Designing a nanobody against a DUF6855 domain-containing protein

The target, a DUF6855 domain-containing protein: MDDVVYGSGTPEDPWILKTPPLTSEFQVWKDEANDPPALVVQVGKTRLSYQLRALEDAHEMLKSHGDWMPLGNADEGKPTKPETLEDWARSRDNPVGGYYGLRKGYRGRFANYVGPTLELLGLAELEHNARNNRIRAI

The starting nanobody, numbered sequentially along its chain: EVQLVESGGGVVQPGGSLRLSCAASGFTDIVYEDAWYRQAAGIERELIASIINPRRTRYVDSVKGRFTISRDNSENTMYLQMNSLRAEDTGLYYCARTTLLRGSKIYWGQGTLVTVSS

This is the structural model for those sequences.
Amino acid sequence: MDDVVYGSGTPEDPWILKTPPLTSEFQVWKDEANDPPALVVQVGKTRLSYQLRALEDAHEMLKSHGDWMPLGNADEGKPTKPETLEDWARSRDNPVGGYYGLRKGYRGRFANYVGPTLELLGLAELEHNARNNRIRAI
Amino acid sequence: EVQLVESGGGVVQPGGSLRLSCAASGFTDIVYEDAWYRQAAGIERELIASIINPRRTRYVDSVKGRFTISRDNSENTMYLQMNSLRAEDTGLYYCARTTLLRGSKIYWGQGTLVTVSS
Repeated sequence: MDDVVYGSGTPEDPWILKTPPLTSEFQVWKDEANDPPALVVQVGKTRLSYQLRALEDAHEMLKSHGDWMPLGNADEGKPTKPETLEDWARSRDNPVGGYYGLRKGYRGRFANYVGPTLELLGLAELEHNARNNRIRAI
Repeated sequence: EVQLVESGGGVVQPGGSLRLSCAASGFTDIVYEDAWYRQAAGIERELIASIINPRRTRYVDSVKGRFTISRDNSENTMYLQMNSLRAEDTGLYYCARTTLLRGSKIYWGQGTLVTVSS
């Protein structure tokens, strides 16, 4: 079944997406007035924020990786498994040299929300199993 | 430098079909939302269909089931297949391209006229 896109990705009309297992819904929009420009996520009562450039940077990294990559998922400050999208998103080796997350205390869970956004944009193929999902560039 | 060029408009009888094309050139970003808008005489231009990728399309209710938006990345061209045309579909049809990653900007074509009449 094809997914219907709701929203235009603005604060007034956010994209409505589901987490990789398709079990939780979240809103996501661009906040281009923020410095740096941000991708903002609202899931229930929790708001997260990531540097908007992460979408391009992750796409380039996934293309360079050339294969499926496990997503991972971890809160800020919790351990990440090496060679996951989650680990890369806070790695010293990524283009921003650390966390893409912008909101202190809420800088984790990158793969859980940015992964589906990459899929929406046609930049990545994303698995939708109950757990242990992987992502790869298109 | 960037350019969108529509083609495929014309005169058709009610119940007929047309396929609009929109050729894009000069764009350097990697992700866009492409769309068709329609403008009838004396009213504001309205969004009728949009596409981010083949599995992420959106239509207004008045064209659902009759119109299909698609995109051929190898030819850098987007299409609108219009079936079961009605008199109220008459108008100037514009393709539009919106940047999605950095800087939201809408680029417009010049429009192609569709006339549905007996």

Every structure and every effect on binding described here comes from computation, not from experiment.

1. Is binding tighter or looser after changing the nanobody's arginine 58 to tryptophan and leucine 100 to phenylalanine? Looser, by prediction. Arg58, in CDR2, forms a salt bridge with target Asp13 and a hydrogen bond to the backbone of target Gly7. Leu100, in CDR3, rests against target Leu121 while its backbone bonds to target Lys30. The variant cannot be placed reliably on the target, so its contacts are unknown. The starting design remains the parent sequence, the best so far and the one on which changes are made.

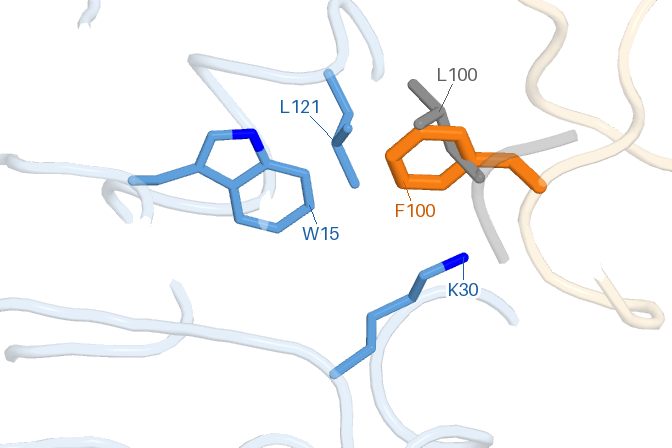
Leucine 100 to phenylalanine, with the old side chain in gray, the new one in orange, and target Trp15, Lys30 and Leu121 in blue. Only one of the repeated predictions is pictured each time, with dashes for its possible hydrogen bonds; some don't hold up in repeat predictions, and the text doesn't count them.

2. Could changing arginine 56 to asparagine and serine 104 to phenylalanine weaken the interaction? Yes, it is predicted to. In CDR2, Arg56 pairs with the target's acidic Asp3 and Glu119, whereas neutral Asn56 simply lies against target Tyr6 and Leu120. In CDR3, Phe104 keeps the backbone bond to target Glu32 but lacks the hydroxyl that bonded to target Lys30 and Glu32. Binder Arg58 and Gly103 also lose hydrogen bonds. The thinner polar network probably explains the result, and both changes are dropped.

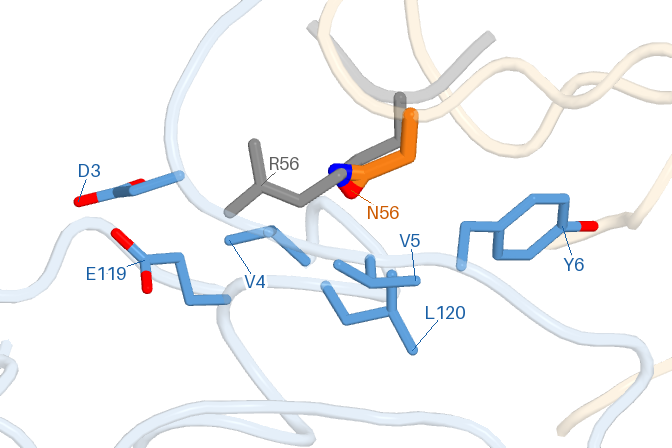
Arginine 56 to asparagine, beside target Asp3, Tyr6, Glu119 and Leu120.

3. Does changing threonine 57 to glutamate and serine 104 to tryptophan damage binding? It does; predicted binding suffers. Thr57, in CDR2, only grazes target Val4 and Val5, while Ser104 hydrogen-bonds to target Lys30 and Glu32. Trading that small hydroxyl for a bulky ring is a plausible cause, but with no dependable structure for the variant, the glutamate cannot be excused. The parent sequence stands.

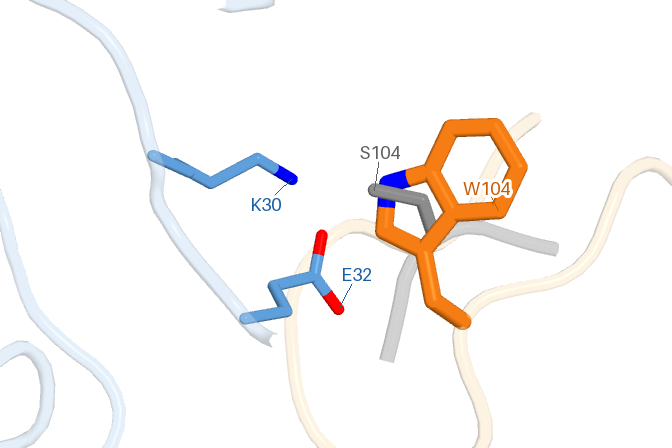
Serine 104 to tryptophan, overlaid on the parent sequence's pose, with target Lys30 and Glu32.

4. Tighter or looser after changing leucine 100 to tryptophan and serine 104 to tyrosine? Much looser, the calculation says. Both changes put large rings where CDR3 runs close enough to bond through its backbone to target Lys30 and Glu32. The rings may prevent that close approach, though no trustworthy arrangement emerges to show it. Neither is kept.

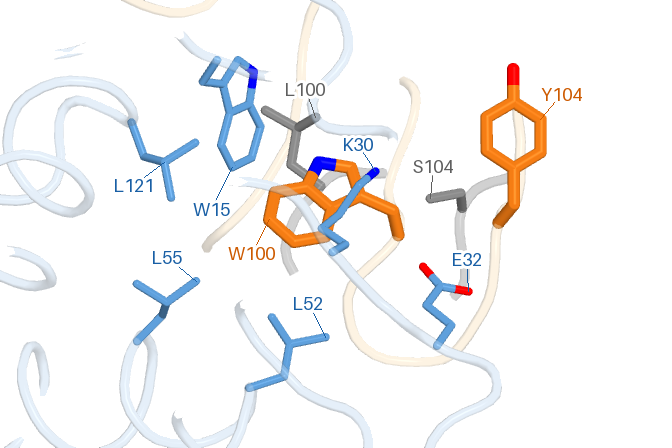
Leucine 100 to tryptophan and serine 104 to tyrosine, with target Trp15, Lys30, Glu32 and Leu121.

5. Could changing arginine 56 to tyrosine and arginine 58 to glutamine weaken the interaction? Unlikely; it is expected to stay similar. The salt bridges to target Asp3, Glu119 and Asp13 disappear. In their place, Tyr56 leans on target Leu120 and Gln58 on target Tyr6, so packing may make up for the lost charge pairing. With no clear gain, the parent sequence is unchanged.

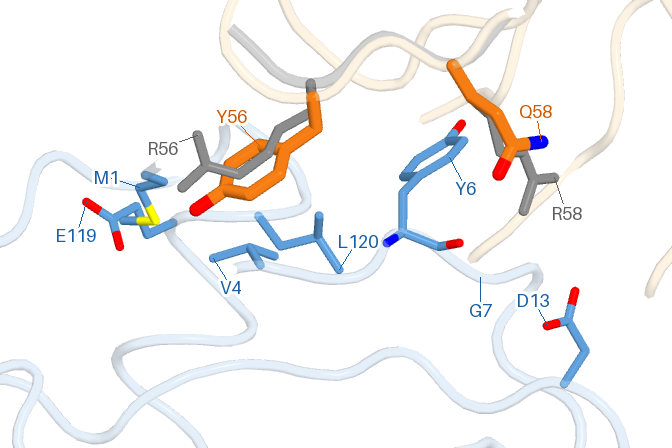
Arginine 56 to tyrosine and arginine 58 to glutamine, with target Tyr6, Asp13, Glu119 and Leu120.

6. Is binding damaged by changing valine 31 to methionine and arginine 56 to methionine? It is; modelled binding suffers badly. Val31, in CDR1, fits against target Leu121 and Leu123, a hydrophobic patch that may prefer a short side chain. Methionine at 56 also removes the charge that paired with target Asp3 and Glu119. The variant's position is too uncertain to show which matters more, and it is set aside.

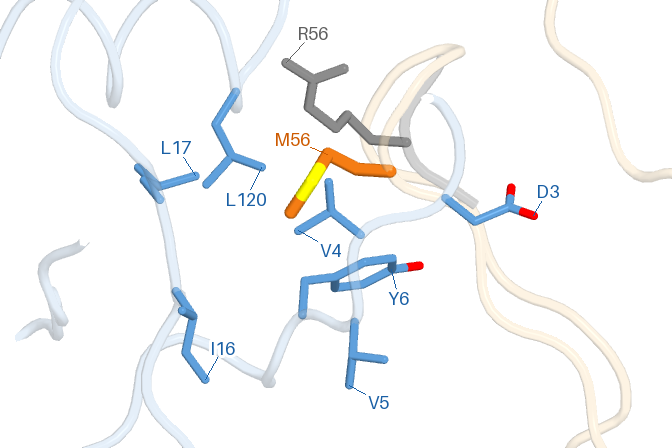
Arginine 56 to methionine, near target Asp3, Val5, Tyr6 and Leu120.

7. Will binding be tighter or looser after changing leucine 100 to tyrosine and glycine 103 to leucine? Far looser, by prediction, with no reliable bound structure. In the parent sequence, these CDR3 residues bond through their backbones to target Lys30 and Glu32, respectively. Every aromatic residue tried at 100 has now accompanied a loss, which suggests a poor fit, although each came with a second change. The separate effect of Leu103 is unknown, and both changes are discarded.

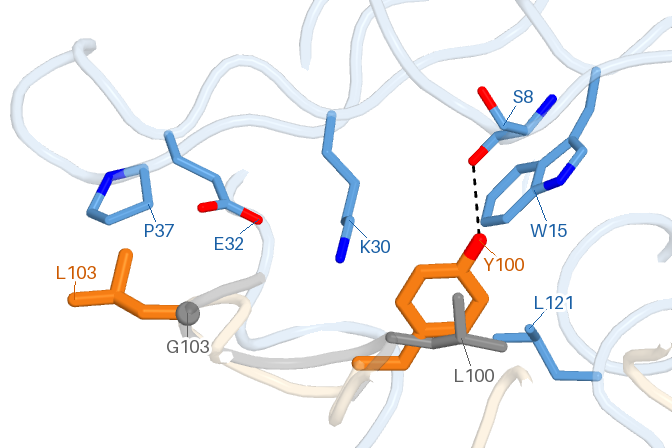
Leucine 100 to tyrosine and glycine 103 to leucine, with target Trp15, Lys30, Glu32 and Pro37.

8. Could changing valine 31 to tyrosine and glycine 103 to arginine weaken the interaction? Yes, and the computed loss is large. Tyrosine may crowd the spot where Val31 meets target Leu121 and Leu123, in keeping with the methionine result. Arginine might seem a natural partner for target Glu32, but no credible complex emerges to show such a pairing. Either change could be responsible, and neither goes forward.

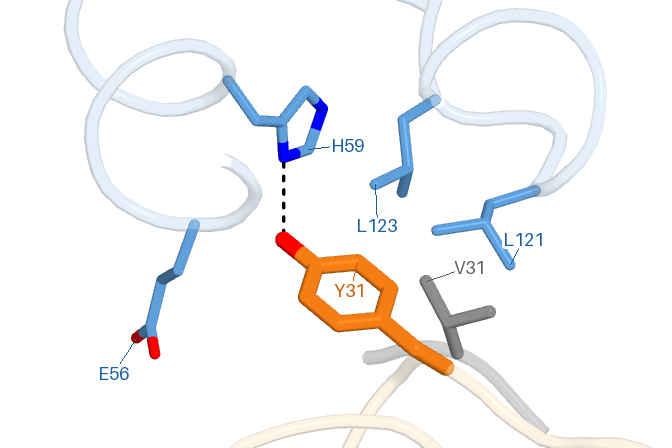
Valine 31 to tyrosine, with target Glu56, His59, Leu121 and Leu123.

9. Does changing arginine 58 to glutamine, on its own, damage binding? It does; predicted binding falls. The shorter, neutral glutamine gives up the salt bridge to target Asp13 and the contacts with target Gly7, and finds no lasting partner instead. Arg58 therefore stays. Recall that this same change came out about even in variant 5, which suggests that Tyr56 was compensating there.

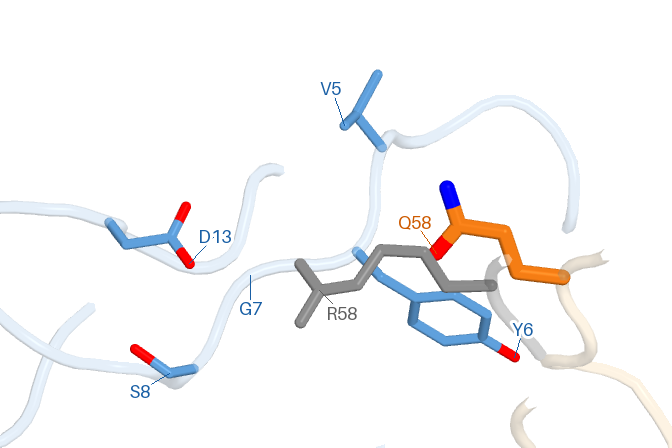
Arginine 58 to glutamine, beside target Tyr6, Gly7 and Asp13.

10. Tighter or looser after changing leucine 101 to tryptophan? Much looser in the model, and here a single change is responsible. Leu101, in CDR3, sits against Leu55 and Glu56 on a target helix. Tryptophan is hydrophobic too, but its broad, rigid ring probably does not fit the same space. The variant has no well-defined placement to confirm this, and the leucine is retained.

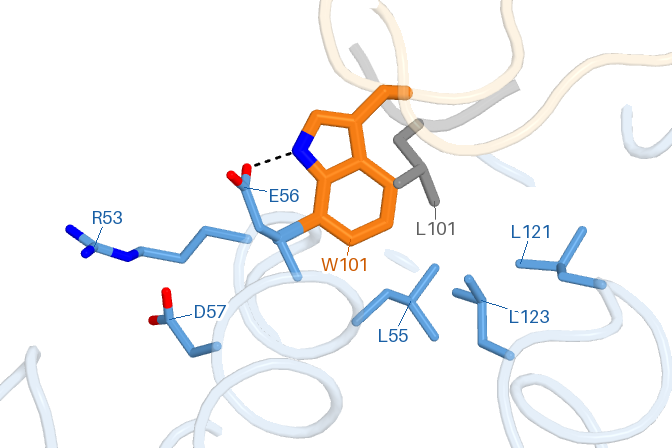
Leucine 101 to tryptophan, with target Leu55, Glu56, Leu121 and Leu123.

11. Could changing asparagine 53 to serine and arginine 56 to tyrosine weaken the interaction? Unlikely; it is predicted to strengthen it. In CDR2, Ser53 preserves the hydrogen bond to the backbone of target Leu120, though it no longer touches target Gly122. Tyr56 gives up the arginine's salt bridges but still covers target Val5 and Leu120, and binder Arg58 loses its bond to target Gly7. An aromatic ring may suit that hydrophobic surface, as variants 5 and 9 suggest, but the serine's share is not isolated. Both changes enter the parent sequence.

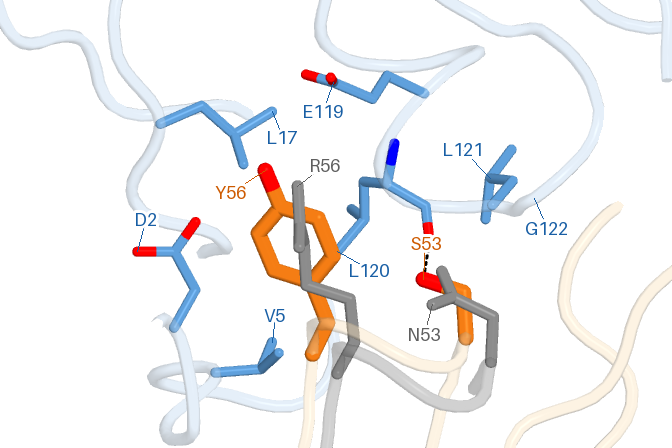
Arginine 56 to tyrosine and asparagine 53 to serine, with target Val5, Glu119, Leu120 and Gly122.

12. Would changing isoleucine 30 to proline damage binding? It would not; computed binding is stable. Ile30, in CDR1, rests on target Leu123, whereas proline only brushes target Glu56. Elsewhere, binder Arg58 regains its hydrogen bond to target Gly7 and binder Gly103 loses its bond to target Glu32. These shifts may roughly cancel, and the parent sequence keeps Ile30.

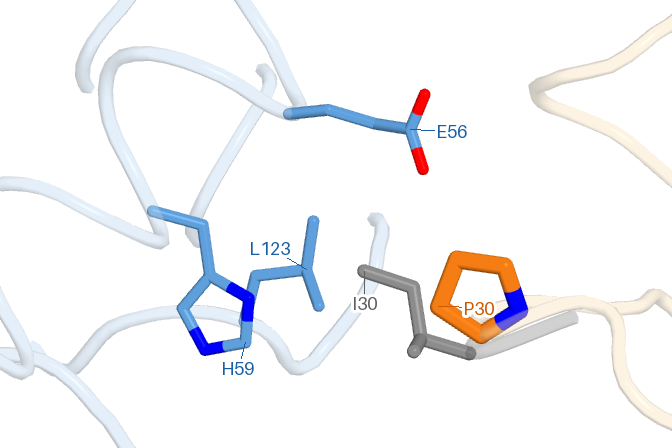
Isoleucine 30 to proline, near target Glu56, His59 and Leu123.

13. Is binding tighter or looser after changing arginine 58 to alanine and arginine 102 to methionine? Looser, according to the prediction. Ala58 cannot reach target Asp13, and Met102, in CDR3, cannot form the salt bridge to target Glu56. The methionine does settle against target Glu32, Pro37 and Leu52, but the side chain of binder Ser104 loses its bond to target Glu32. The new packing apparently does not repay these polar losses, so both arginines stay.

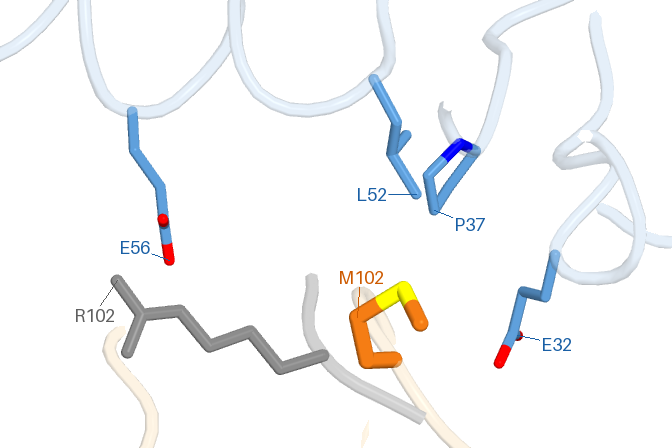
Arginine 102 to methionine, with target Glu32, Pro37, Leu52 and Glu56.

14. Could changing isoleucine 30 to tyrosine and serine 53 to tyrosine weaken the interaction? Yes, weaker binding is expected. Tyr30 keeps contact with target Leu123 and adds packing and a hydrogen bond with target His59. Tyr53, however, loses the bond to the backbone of target Leu120 and only skims target Leu121 and Gly122. Asparagine and serine both make that bond, so position 53 may need a small polar side chain. Neither change is adopted.

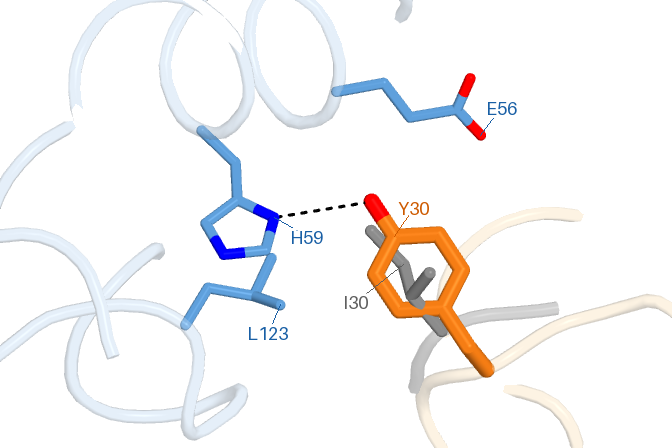
Isoleucine 30 to tyrosine, beside target Glu56, His59 and Leu123.

15. Does changing glycine 103 to isoleucine damage binding? It doesn't; predicted binding improves. Glycine offered a backbone hydrogen bond to target Glu32, while isoleucine instead lays a branched side chain against target Glu32 and Pro37. Binder Ile30 now also meets target His59, Arg58 meets target Gly7, and the backbone of Thr99 bonds to target Lys30. There is evidently room at 103, so variants 7 and 8 may have suffered from their other changes, or from the particular side chains placed here. Ile103 joins the parent sequence.

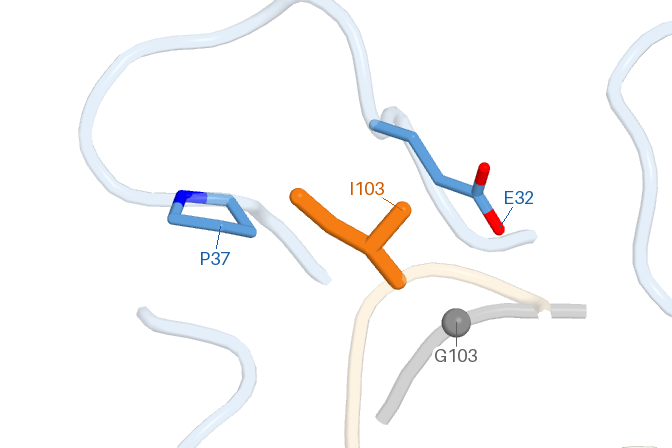
Glycine 103 to isoleucine, with target Glu32 and Pro37.

16. Tighter or looser after changing serine 50 to isoleucine and threonine 57 to isoleucine? Tighter, by prediction, although these CDR2 residues' own contacts hardly explain it. Ser50 had no steady partner and Ile50 only grazes target Gly7 and Ser8, while Ile57 loses the threonine's faint touch on target Val4. The benefit may be indirect: binder Glu33 now lies against target Gly7 and hydrogen-bonds to the backbone and side chain of target Ser8. Meanwhile, Arg58 lets go of target Gly7, and Leu100 of target Leu121. Both changes are kept, and neither can be credited alone.

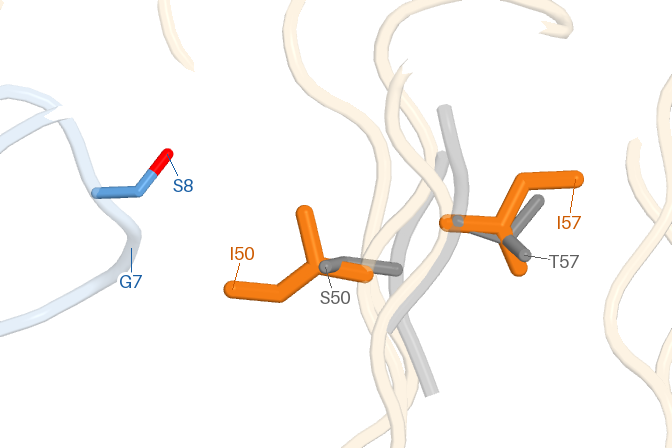
Serine 50 to isoleucine and threonine 57 to isoleucine, with target Gly7 and Ser8.

The best design overall is variant 16, which carries Ile50, Ser53, Tyr56, Ile57 and Ile103 and is predicted to bind far better than the starting nanobody.

Its sequence: EVQLVESGGGVVQPGGSLRLSCAASGFTDIVYEDAWYRQAAGIERELIAIIISPRYIRYVDSVKGRFTISRDNSENTMYLQMNSLRAEDTGLYYCARTTLLRISKIYWGQGTLVTVSS

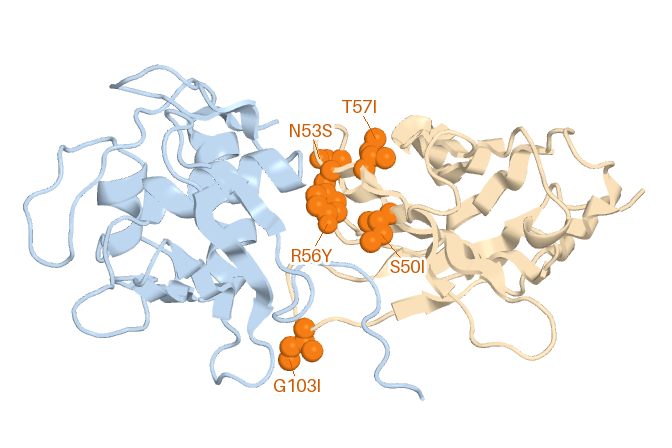
The whole final complex, with the target in pale blue, the binder in pale orange and the side chains that differ from the start as orange spheres.

So what does this target want from a binder? The predictions favor a CDR3 that runs closely along target Lys30 and Glu32, held by backbone hydrogen bonds and the small hydroxyl of Ser104. Around those bonds they favor aliphatic side chains: Leu100 against target Trp15, Leu101 against target Leu55 and Glu56, and Ile103 against target Glu32 and Pro37.

At the target's hydrophobic surface, formed by Trp15, Leu120, Leu121 and Leu123, the favored design places the binder's compact Ile30, Val31 and Ile52 and its aromatic Tyr56, with a small polar residue at 53 to bond to the target backbone. Positive charge is favored at 58, facing target Asp13, and probably at 102, facing target Glu56. In the final model, binder Arg55 also pairs with target Glu119, binder Glu33 bonds to target Ser8, and binder Tyr37, Ile106 and Trp108 gather around target Tyr6, though no variant tests these positions.

The predictions argue most directly against tryptophan at binder position 101 and against giving up Arg58. With less certainty, because those changes came in pairs, they also disfavor aromatic rings at 53, 100 and 104 and larger side chains at 31. They favor added bulk only where the target appears to have room for it.